Antibody designs against a bacterial cytoplasmic protein

The target, a cytoplasmic protein from bacteria: MIESKEVATKISELMLNIGKELNESVFLVQEQCSESEFFIYRRQVGIIMGNILLDVLNPLYEKHADLKPRELK

The starting Fv, with heavy (HC) and light (LC) chains each numbered sequentially: VH: QVQLQQPGAELVKPGTSMKLSCKASGYKFDYTVSHWVKQRPGQGLEWIGMISYYNNLEKYNENFKSKATLTVDKSSSTAYMQFSSLTSEDSAVYYCVRRSTVKGAASHTLAYWGQGTTLTVSS VL: DIVLTQSPASLAVSLGQRATISCRASESLTLFLYGNLHWYQQKPGQPPKLLIFRADNLFSGIPVRFSGSGSRTDFTLTINPVEADDVATYYCHQRVGFPQTFGSGTKLEIK

A model of the two together, with the target as the first chain:
């Protein structure tokens, strides 16, 4: 995955911020949509966040281990 | 800053119905929601439900579905909770609550609380 | 419903010491990296006041002697050092499930 430490840092920050926004979107759906829509959406967001971790963040941190947040260690 | 204004106290007789108000001041976001929380004297907190100012969607804790009806008046920025047939078990403090408006910080947390209305249901 | 079990129900701590309050959830509150558990302080005659959001984030205006930790089902609020102003009841809160629920509360006293 990305060789440049500077670029990897920016992508790590971007992906973690996307994860935070996805987490908050679950609660928007909880507020504005039916309970069944909320539970389905929460599950789908969980899958999306899992793919961000598996496909982007894990390979990135294998190359740049010092960028890995404590929560993933 | 969002401020939520509630009447301080209400005294009512059993068997009556009543409507509690909560007037908000400050900016509104497109997806503003009013939450309501019950606290009996010396007891913990129970979430009653919420209502969206955007689409009037109402959601209730199952324990309160037959007791409370939530409404909003967008023009006055006021949320209401209507009680059906009050009993002494309804005596409590009732808070209206709004989520944080600061994106990304404490978003969707219950950060803004009214001072609460002390409802006393007494013969 | 997601049950939040707080322990202890009450504790007495000397001024300047550390207080530790636990909240255990009947289901995981963690989405990705985000433990969606929140902590509130309530003094008599006042509404609850938000202290910590999403497990370990300090809310604006809250002293740094308050901190939170934990994930999944086990969360901790730490007050260090305890000051006289900290006499209150503390509640944990979640909205990951439906309905939203609060813990039963922990009363903090100065001994």
């Amino acid at each position: 995955m990305i060789e440049s430490k500077e670029v990897a840092t920016k992508i790590s920050e971007l992906m973690l911020n996307i994860g935070k926004e996805l987490n908050e979107s679950v609660f928007l759906v909880q507020e504005q949509c039916s309970e069944s829509e909320f539970f389905i959406y929460r599950r789908q967001v969980g899958i999306i966040m899992g793919n961000i971790l598996l496909d982007v963040l894990n390979p990135l941190y294998e190359k740049h281990a010092d960028l890995k947040p404590r929560e993933l260690k | 800053q969002v401020q939520l204004q509630q009447p301080g106290a209400e005294l009512v007789k059993p068997g009556t119905s009543m409507k509690l108000s909560c007037k908000a001041s400050g900016y509104k976001f497109d997806y503003t929601v009013s939450h309501w929380v019950k606290q009996r004297p010396g007891q913990g907190l129970e979430w009653i439900g919420m209502i969206s100012y955007y689409n009037n969607l109402e959601k209730y804790n199952e324990n309160f579905k037959s007791k409370a009806t939530l409404t909003v008046d967008k023009s006055s920025s006021t949320a209401y909770m209507q009680f059906s047939s009050l009993t002494s078990e309804d005596s409590a403090v009732y808070y209206c609550v709004r989520r944080s408006t600061v994106k990304g910080a404490a978003s969707h947390t219950l950060a803004y609380w009214g001072q609460g209305t002390t409802l006393t249901v007494s013969s | 419903d997601i049950v939040l079990t707080q322990s202890p129900a009450s504790l007495a701590v000397s001024l300047g010491q550390r207080a530790t309050i636990s909240c255990r959830a009947s289901e995981s509150l963690t989405l990705f990296l985000y433990g969606n558990l929140h902590w509130y302080q309530q003094k008599p005659g006042q509404p609850p006041k938000l202290l910590i959001f999403r497990a370990d984030n300090l809310f604006s205006g809250i002293p740094v002697r308050f901190s939170g930790s934990g994930s999944r089902t086990d969360f901790t609020l730490t007050i260090n050092p305890v000051e006289a102003d900290d006499v209150a009841t503390y509640y944990c809160h979640q909205r990951v499930g439906f309905p939203q629920t609060f813990g039963s509360g922990t009363k903090l006293e100065i001994k």

The structures and binding effects described here may be plausible, but all are computed and none is measured.

Trial 1. The starting Fv, as the first working design, receives HC K59L and LC Y34Q. HC K59 hydrogen-bonds to the backbone of target Q30 and C33 and touches S34. LC Y34 bonds to the backbone of target L16 and K20 and lies against G19, K20 and N23. The pair is predicted to diminish binding and is dropped. No reliable pose emerges, so blame is uncertain, though leucine cannot replace lysine's side-chain hydrogen bonds.

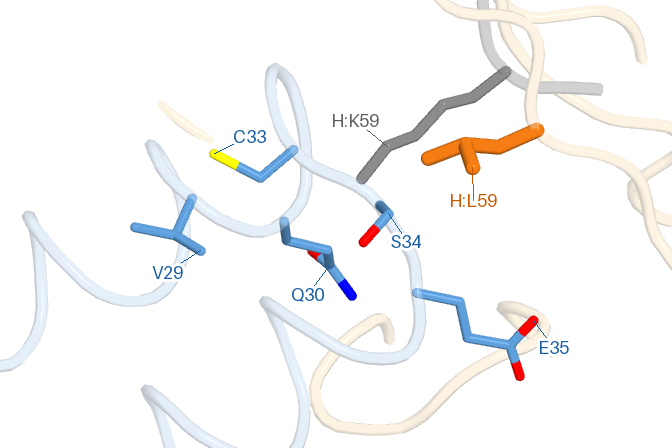
HC K59L near target Q30, C33 and S34, with the old side chain gray, the new one orange and target residues blue. The close-ups each come from a single predicted structure, whose polar contacts are dashed; the text follows the consensus of the predictions, so the two can differ.

Trial 2. LC L31F and LC F32L swap neighboring side chains. The leucine rests on target V26 and R42, the phenylalanine on G19, M49, L53 and L57. Predicted binding is essentially unchanged, and the working design stands. LC F31 adds target M49 while LC L32 gives up G19, so the largely hydrophobic patch seems similarly covered either way.

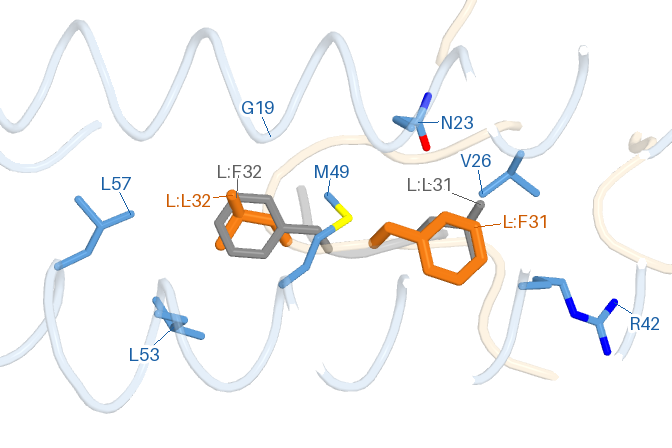
LC L31F and F32L with target V26, R42, M49, L53 and L57.

Trial 3. LC L31F now accompanies HC Y31F. The leucine meets target V26 and R42, while the tyrosine packs against L28 and Q32 and bonds to Q32 through its backbone. No real change in binding is predicted, and neither edit stays. HC F31 preserves those contacts, suggesting the hydroxyl is dispensable. LC F31 spreads onto target N23, V45, G46 and M49, but contacts with Q30 lost elsewhere may offset this.

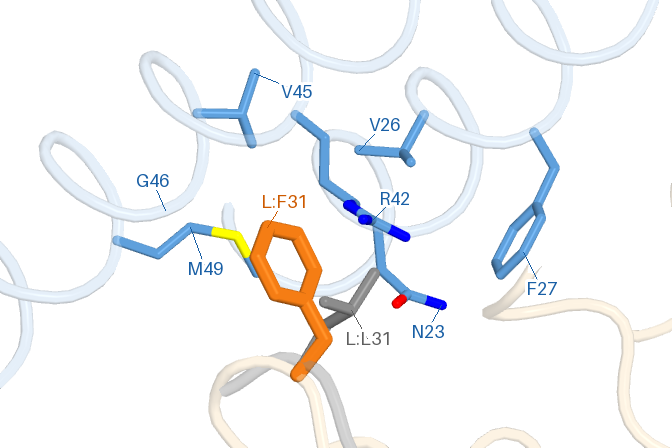
LC L31F among target N23, V26, R42, V45, G46 and M49.

Trial 4. HC Y54E replaces a ring that only grazes target Q32, and HC R99D replaces an arginine salt-bridged to target E31. The edits are predicted to leave binding about level and are set aside. HC E54 remains peripheral, and HC D99 puts a negative charge near E31. That such a reversal is tolerated suggests the salt bridge contributes little.

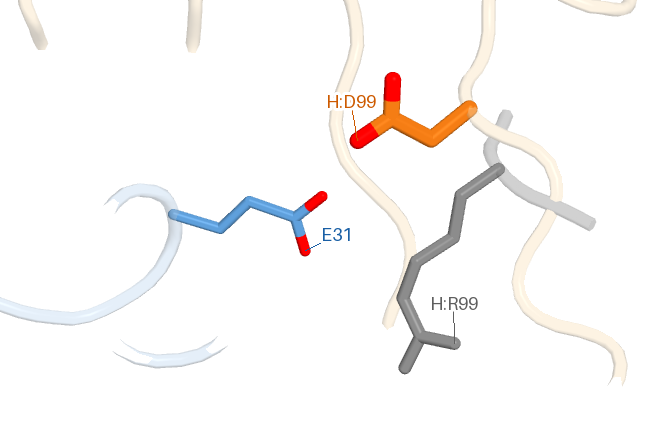
HC R99D beside target E31.

Trial 5. HC K59R and LC Y34S alter the residues bonded to the target backbone at Q30 and C33, and at L16 and K20, respectively. Binding is predicted to hold steady, so the working design remains. HC R59 keeps the backbone bonds and adds target E31, while LC S34 makes no lasting contact. Either arginine compensates or the tyrosine is expendable, which hints that HC K59L was the costlier edit in trial 1.

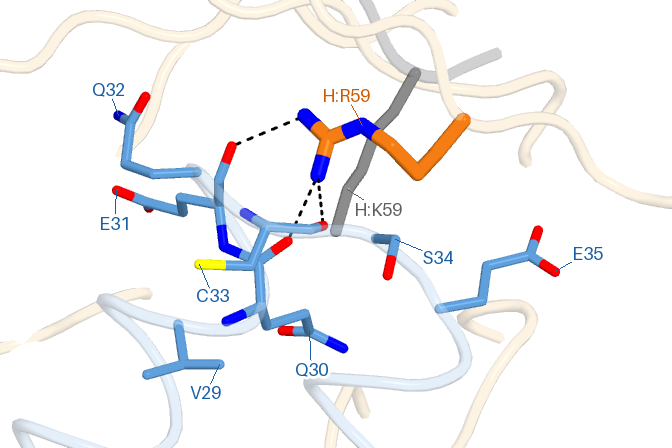
HC K59R along target Q30, E31 and C33.

Trial 6. HC Y31W enlarges the ring on target L28 and Q32, and LC L33F replaces a leucine touching target E71 and L72. The predicted effect on binding is negligible, and both are left behind. HC W31 retains Q32 but loses L28, and LC F33 trades E71 for L16. The larger rings appear to shift contacts without extending them.

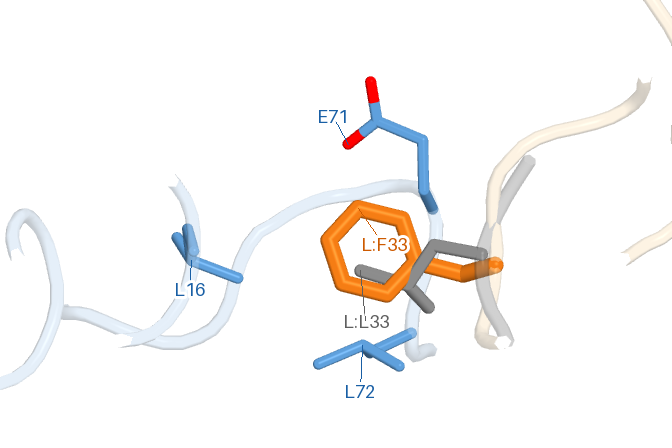
LC L33F with target L16, E71 and L72.

Trial 7. HC Y31A removes the ring from target L28 and Q32, while LC L31Y places one where leucine meets V26 and R42. Again predicted binding hardly moves, and nothing carries forward. HC A31 loses steady contact, whereas LC Y31 adds target N23 and F27 and a hydrogen bond to R42. Gain and loss may cancel, or both positions may simply be tolerant.

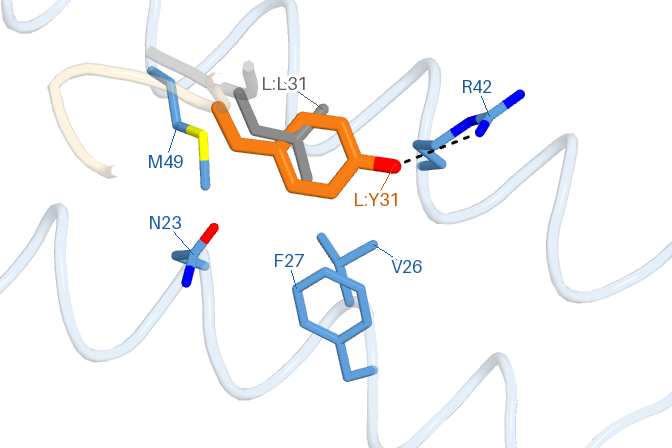
LC L31Y with target N23, V26, F27 and R42.

Trial 8. LC L33E introduces an acid where leucine touches target E71 and L72, and LC F98Y adds a hydroxyl to the ring on target E35 and F39. Together they are predicted to diminish binding and are discarded. The complex cannot be placed with confidence. A carboxylate between an acidic and a hydrophobic residue is a plausible cause, but the tyrosine cannot be cleared.

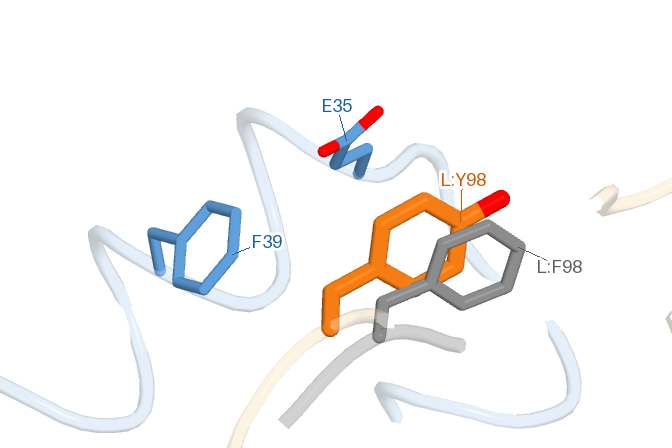
LC F98Y near target E35 and F39.

Trial 9. LC Y34H changes the ring lying on target G19, K20 and N23, and LC D56N neutralizes an acid close to target E71. With binding predicted to stay much the same, neither is adopted. Histidine keeps the packing but loses tyrosine's bonds to the L16 and K20 backbone, while asparagine hydrogen-bonds to E71. Relief of repulsion may balance the lost bonds.

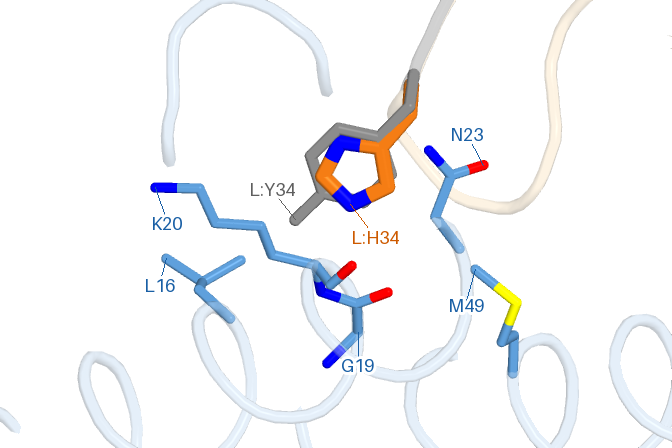
LC Y34H with target L16, G19, K20 and N23.

Trial 10. HC R99G and LC R95P replace arginines that both form salt bridges with target E31. LC R95 also touches target F27 and hydrogen-bonds to Q30. This combination is predicted to boost binding and becomes the working design. HC G99 has no stable contact, LC P95 keeps F27, and LC V96 and F98 pick up Q30. Crowded arginines may have cost more in desolvation than they returned, or proline may steady its loop; the contacts alone do not explain the gain.

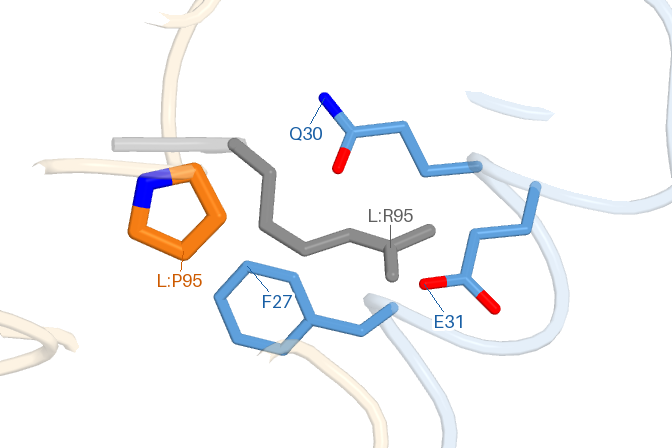
LC R95P with target F27, Q30 and E31.

Trial 11. HC Y31T changes a residue whose backbone bonds to target Q32, and HC L57E changes one packed against Q32 and C33. The result is predicted to diminish binding, so both are rejected. HC T31 loses steady contact, and HC E57 stays on the same residues. Since alanine at HC 31 was tolerated earlier, suspicion falls on the glutamate, a new charge close to the acidic target E31.

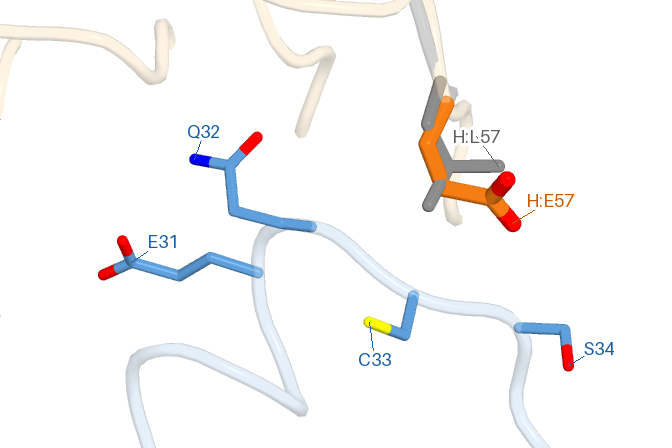
HC L57E with target E31, Q32 and C33.

Trial 12. LC F32I replaces the ring now on target G19, M49 and L53, and LC N57D changes a residue with no consistent contact. The edits are predicted to boost binding, and both join the working design. LC I32 settles on target G46 and M49, LC L33 gains L53, and LC D57 just reaches K20. A compact side chain may suit the hollow left by glycine, and the acid may attract the lysine, but their shares cannot be separated.

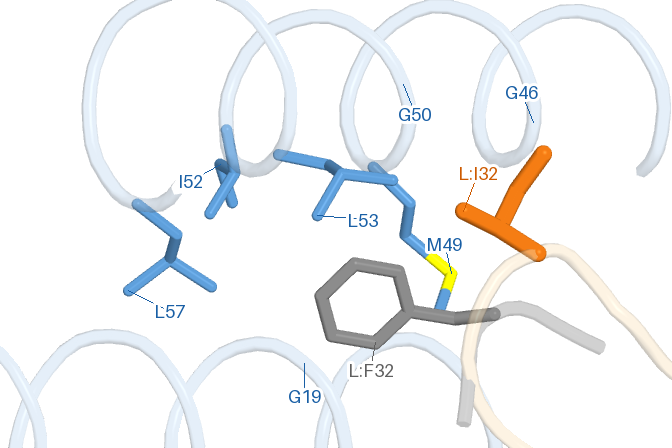
LC F32I with target G19, G46, M49 and L53.

Trial 13. HC V33P alters a valine on target E31, and LC L31I alters a leucine now on target V26 and M49. They are predicted to diminish binding and are not retained. Both keep their partners and LC I31 adds target F27, so contacts offer no explanation. Proline or isoleucine's branching could strain a loop.

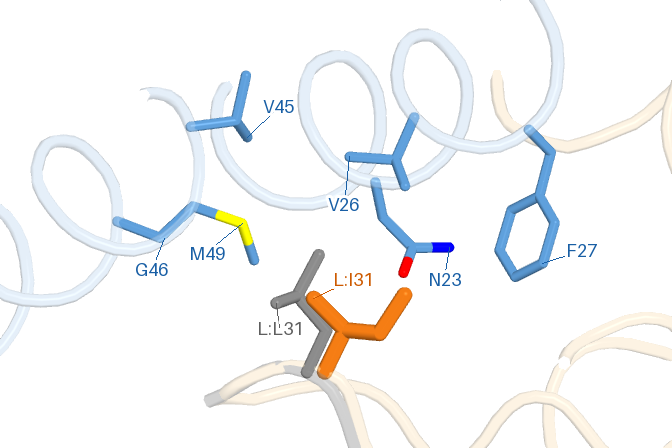
LC L31I with target V26, F27 and M49.

Trial 14. HC M50R replaces a methionine against target E31, and LC I32N replaces the isoleucine on G46 and M49. This pair is predicted to diminish binding sharply, leaving the working design in place. HC R50 bonds to the target Q30 backbone as HC K59 loses that bond, and forms no salt bridge with E31. LC N32 loses G46, and LC L31 leaves V26. A polar amide on a hydrophobic surface and a bulky new charge could both be costly.

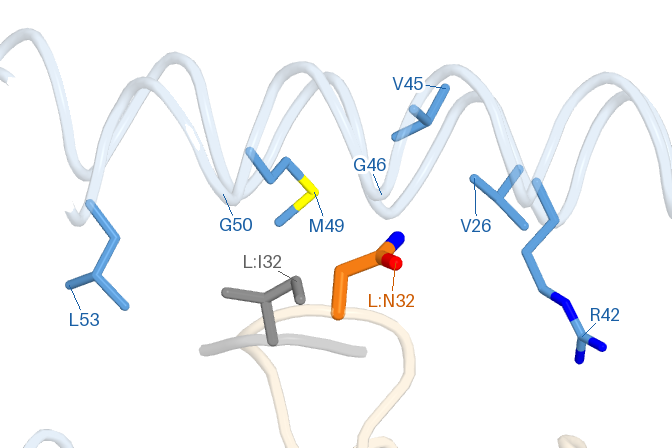
LC I32N with target V26, G46 and M49.

Trial 15. HC H108F and LC N36L change residues that flank target F27 and hydrogen-bond to E24 and N23, respectively. A steep fall in binding is predicted, and both are abandoned. No dependable pose results. Neither new side chain can make those hydrogen bonds, suggesting that the rim of F27 needs at least one polar partner.

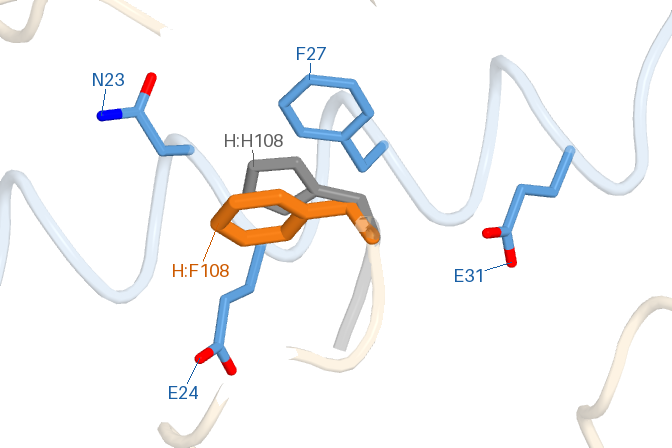
HC H108F with target N23, E24 and F27.

Trial 16. HC N55R lengthens a residue bonded to the target Q32 backbone, and LC I32L reshapes the one on G46 and M49. The changes are predicted to diminish binding and are dropped. HC R55 keeps the bond and adds packing on Q32, while LC L32 holds M49 but leaves G46 for L22, N23 and V45. Isoleucine's fit at G46 may matter more than broader contact, although arginine could also be responsible.

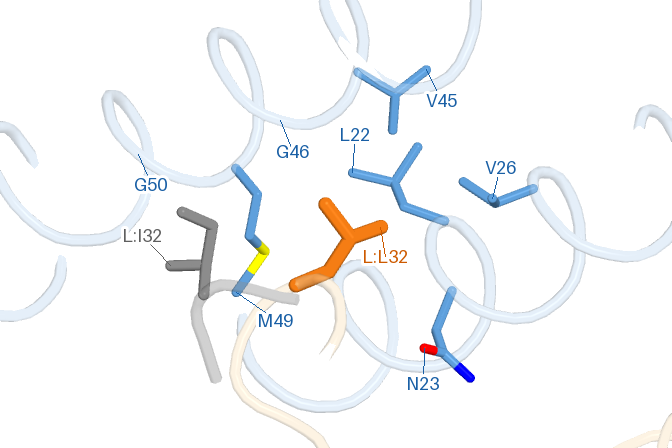
LC I32L with target L22, N23, V45, G46 and M49.

Trial 17. LC L31I, at the leucine on target V26 and M49, is combined with LC R54F. That arginine forms a salt bridge with target E24 and lies against the like-charged K20. These edits are predicted to diminish binding greatly and are not kept. LC I31 only brushes the target, and LC F54 moves to F27. The drop exceeds that of trial 13, which shares LC L31I, pointing tentatively to the lost salt bridge.

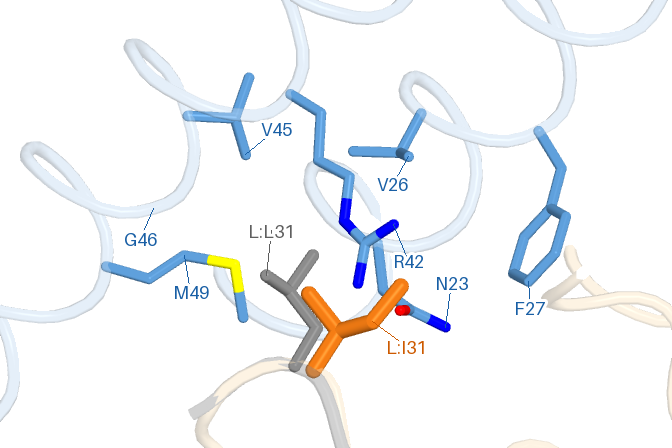
LC L31I with target N23, V26, R42 and M49.

Trial 18. HC Y31F changes a tyrosine that now scarcely reaches target Q32, and LC L33W replaces the leucine on L53 and L72. The pair is predicted to boost binding and enters the working design. HC F31 regains target L28 and Q32, including the backbone bond. LC W33 spans target G19, M49, I52, L53, L57 and L72, including surface that LC F32 once covered. The broad indole is the likelier contributor, since HC Y31F brought no evident gain in trial 3, but neither edit is tested alone.

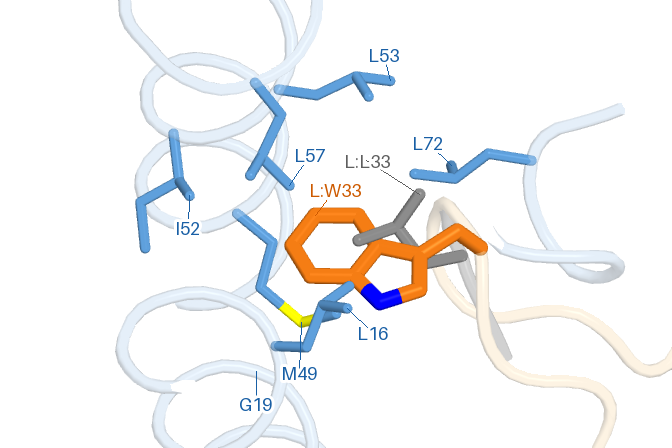
LC L33W with target G19, M49, I52, L53, L57 and L72.

The best design carries HC Y31F and R99G with LC F32I, L33W, N57D and R95P. It has a confidently modelled interface and is predicted to bind far better than the start: VH: QVQLQQPGAELVKPGTSMKLSCKASGYKFDFTVSHWVKQRPGQGLEWIGMISYYNNLEKYNENFKSKATLTVDKSSSTAYMQFSSLTSEDSAVYYCVRGSTVKGAASHTLAYWGQGTTLTVSS VL: DIVLTQSPASLAVSLGQRATISCRASESLTLIWYGNLHWYQQKPGQPPKLLIFRADDLFSGIPVRFSGSGSRTDFTLTINPVEADDVATYYCHQPVGFPQTFGSGTKLEIK

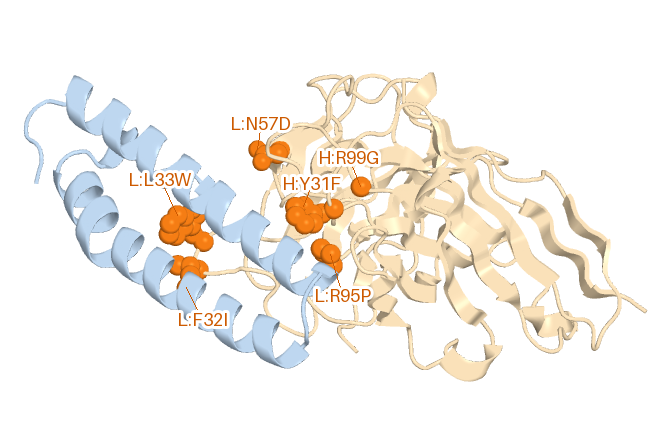
The final complex, with the target pale blue, the binder pale orange and side chains that differ from the start as orange spheres.

The predictions favor hydrophobic coverage of the target's helical patch around M49, I52, L53, L57 and L72, with tryptophan at LC 33 and isoleucine at LC 32 against G46. Leucine or an aromatic ring suits LC 31. Around target F27 they favor polar partners: LC N36 for N23, and HC H108 and LC R54 for E24. Along target Q30 to C33 they favor a hydrogen-bond donor such as lysine or arginine at HC 59, leucine at HC 57 and phenylalanine at HC 31. Target E31 appears not to need a salt bridge, as glycine at HC 99 with proline at LC 95 is preferred to the arginines.

Because every edit is paired, the cautions are inferences. The predictions argue against polar or acidic side chains at LC 32 and 33, hydrophobic replacements for the hydrogen-bonding residues above, isoleucine at LC 31, and new charges at HC 50 and 57.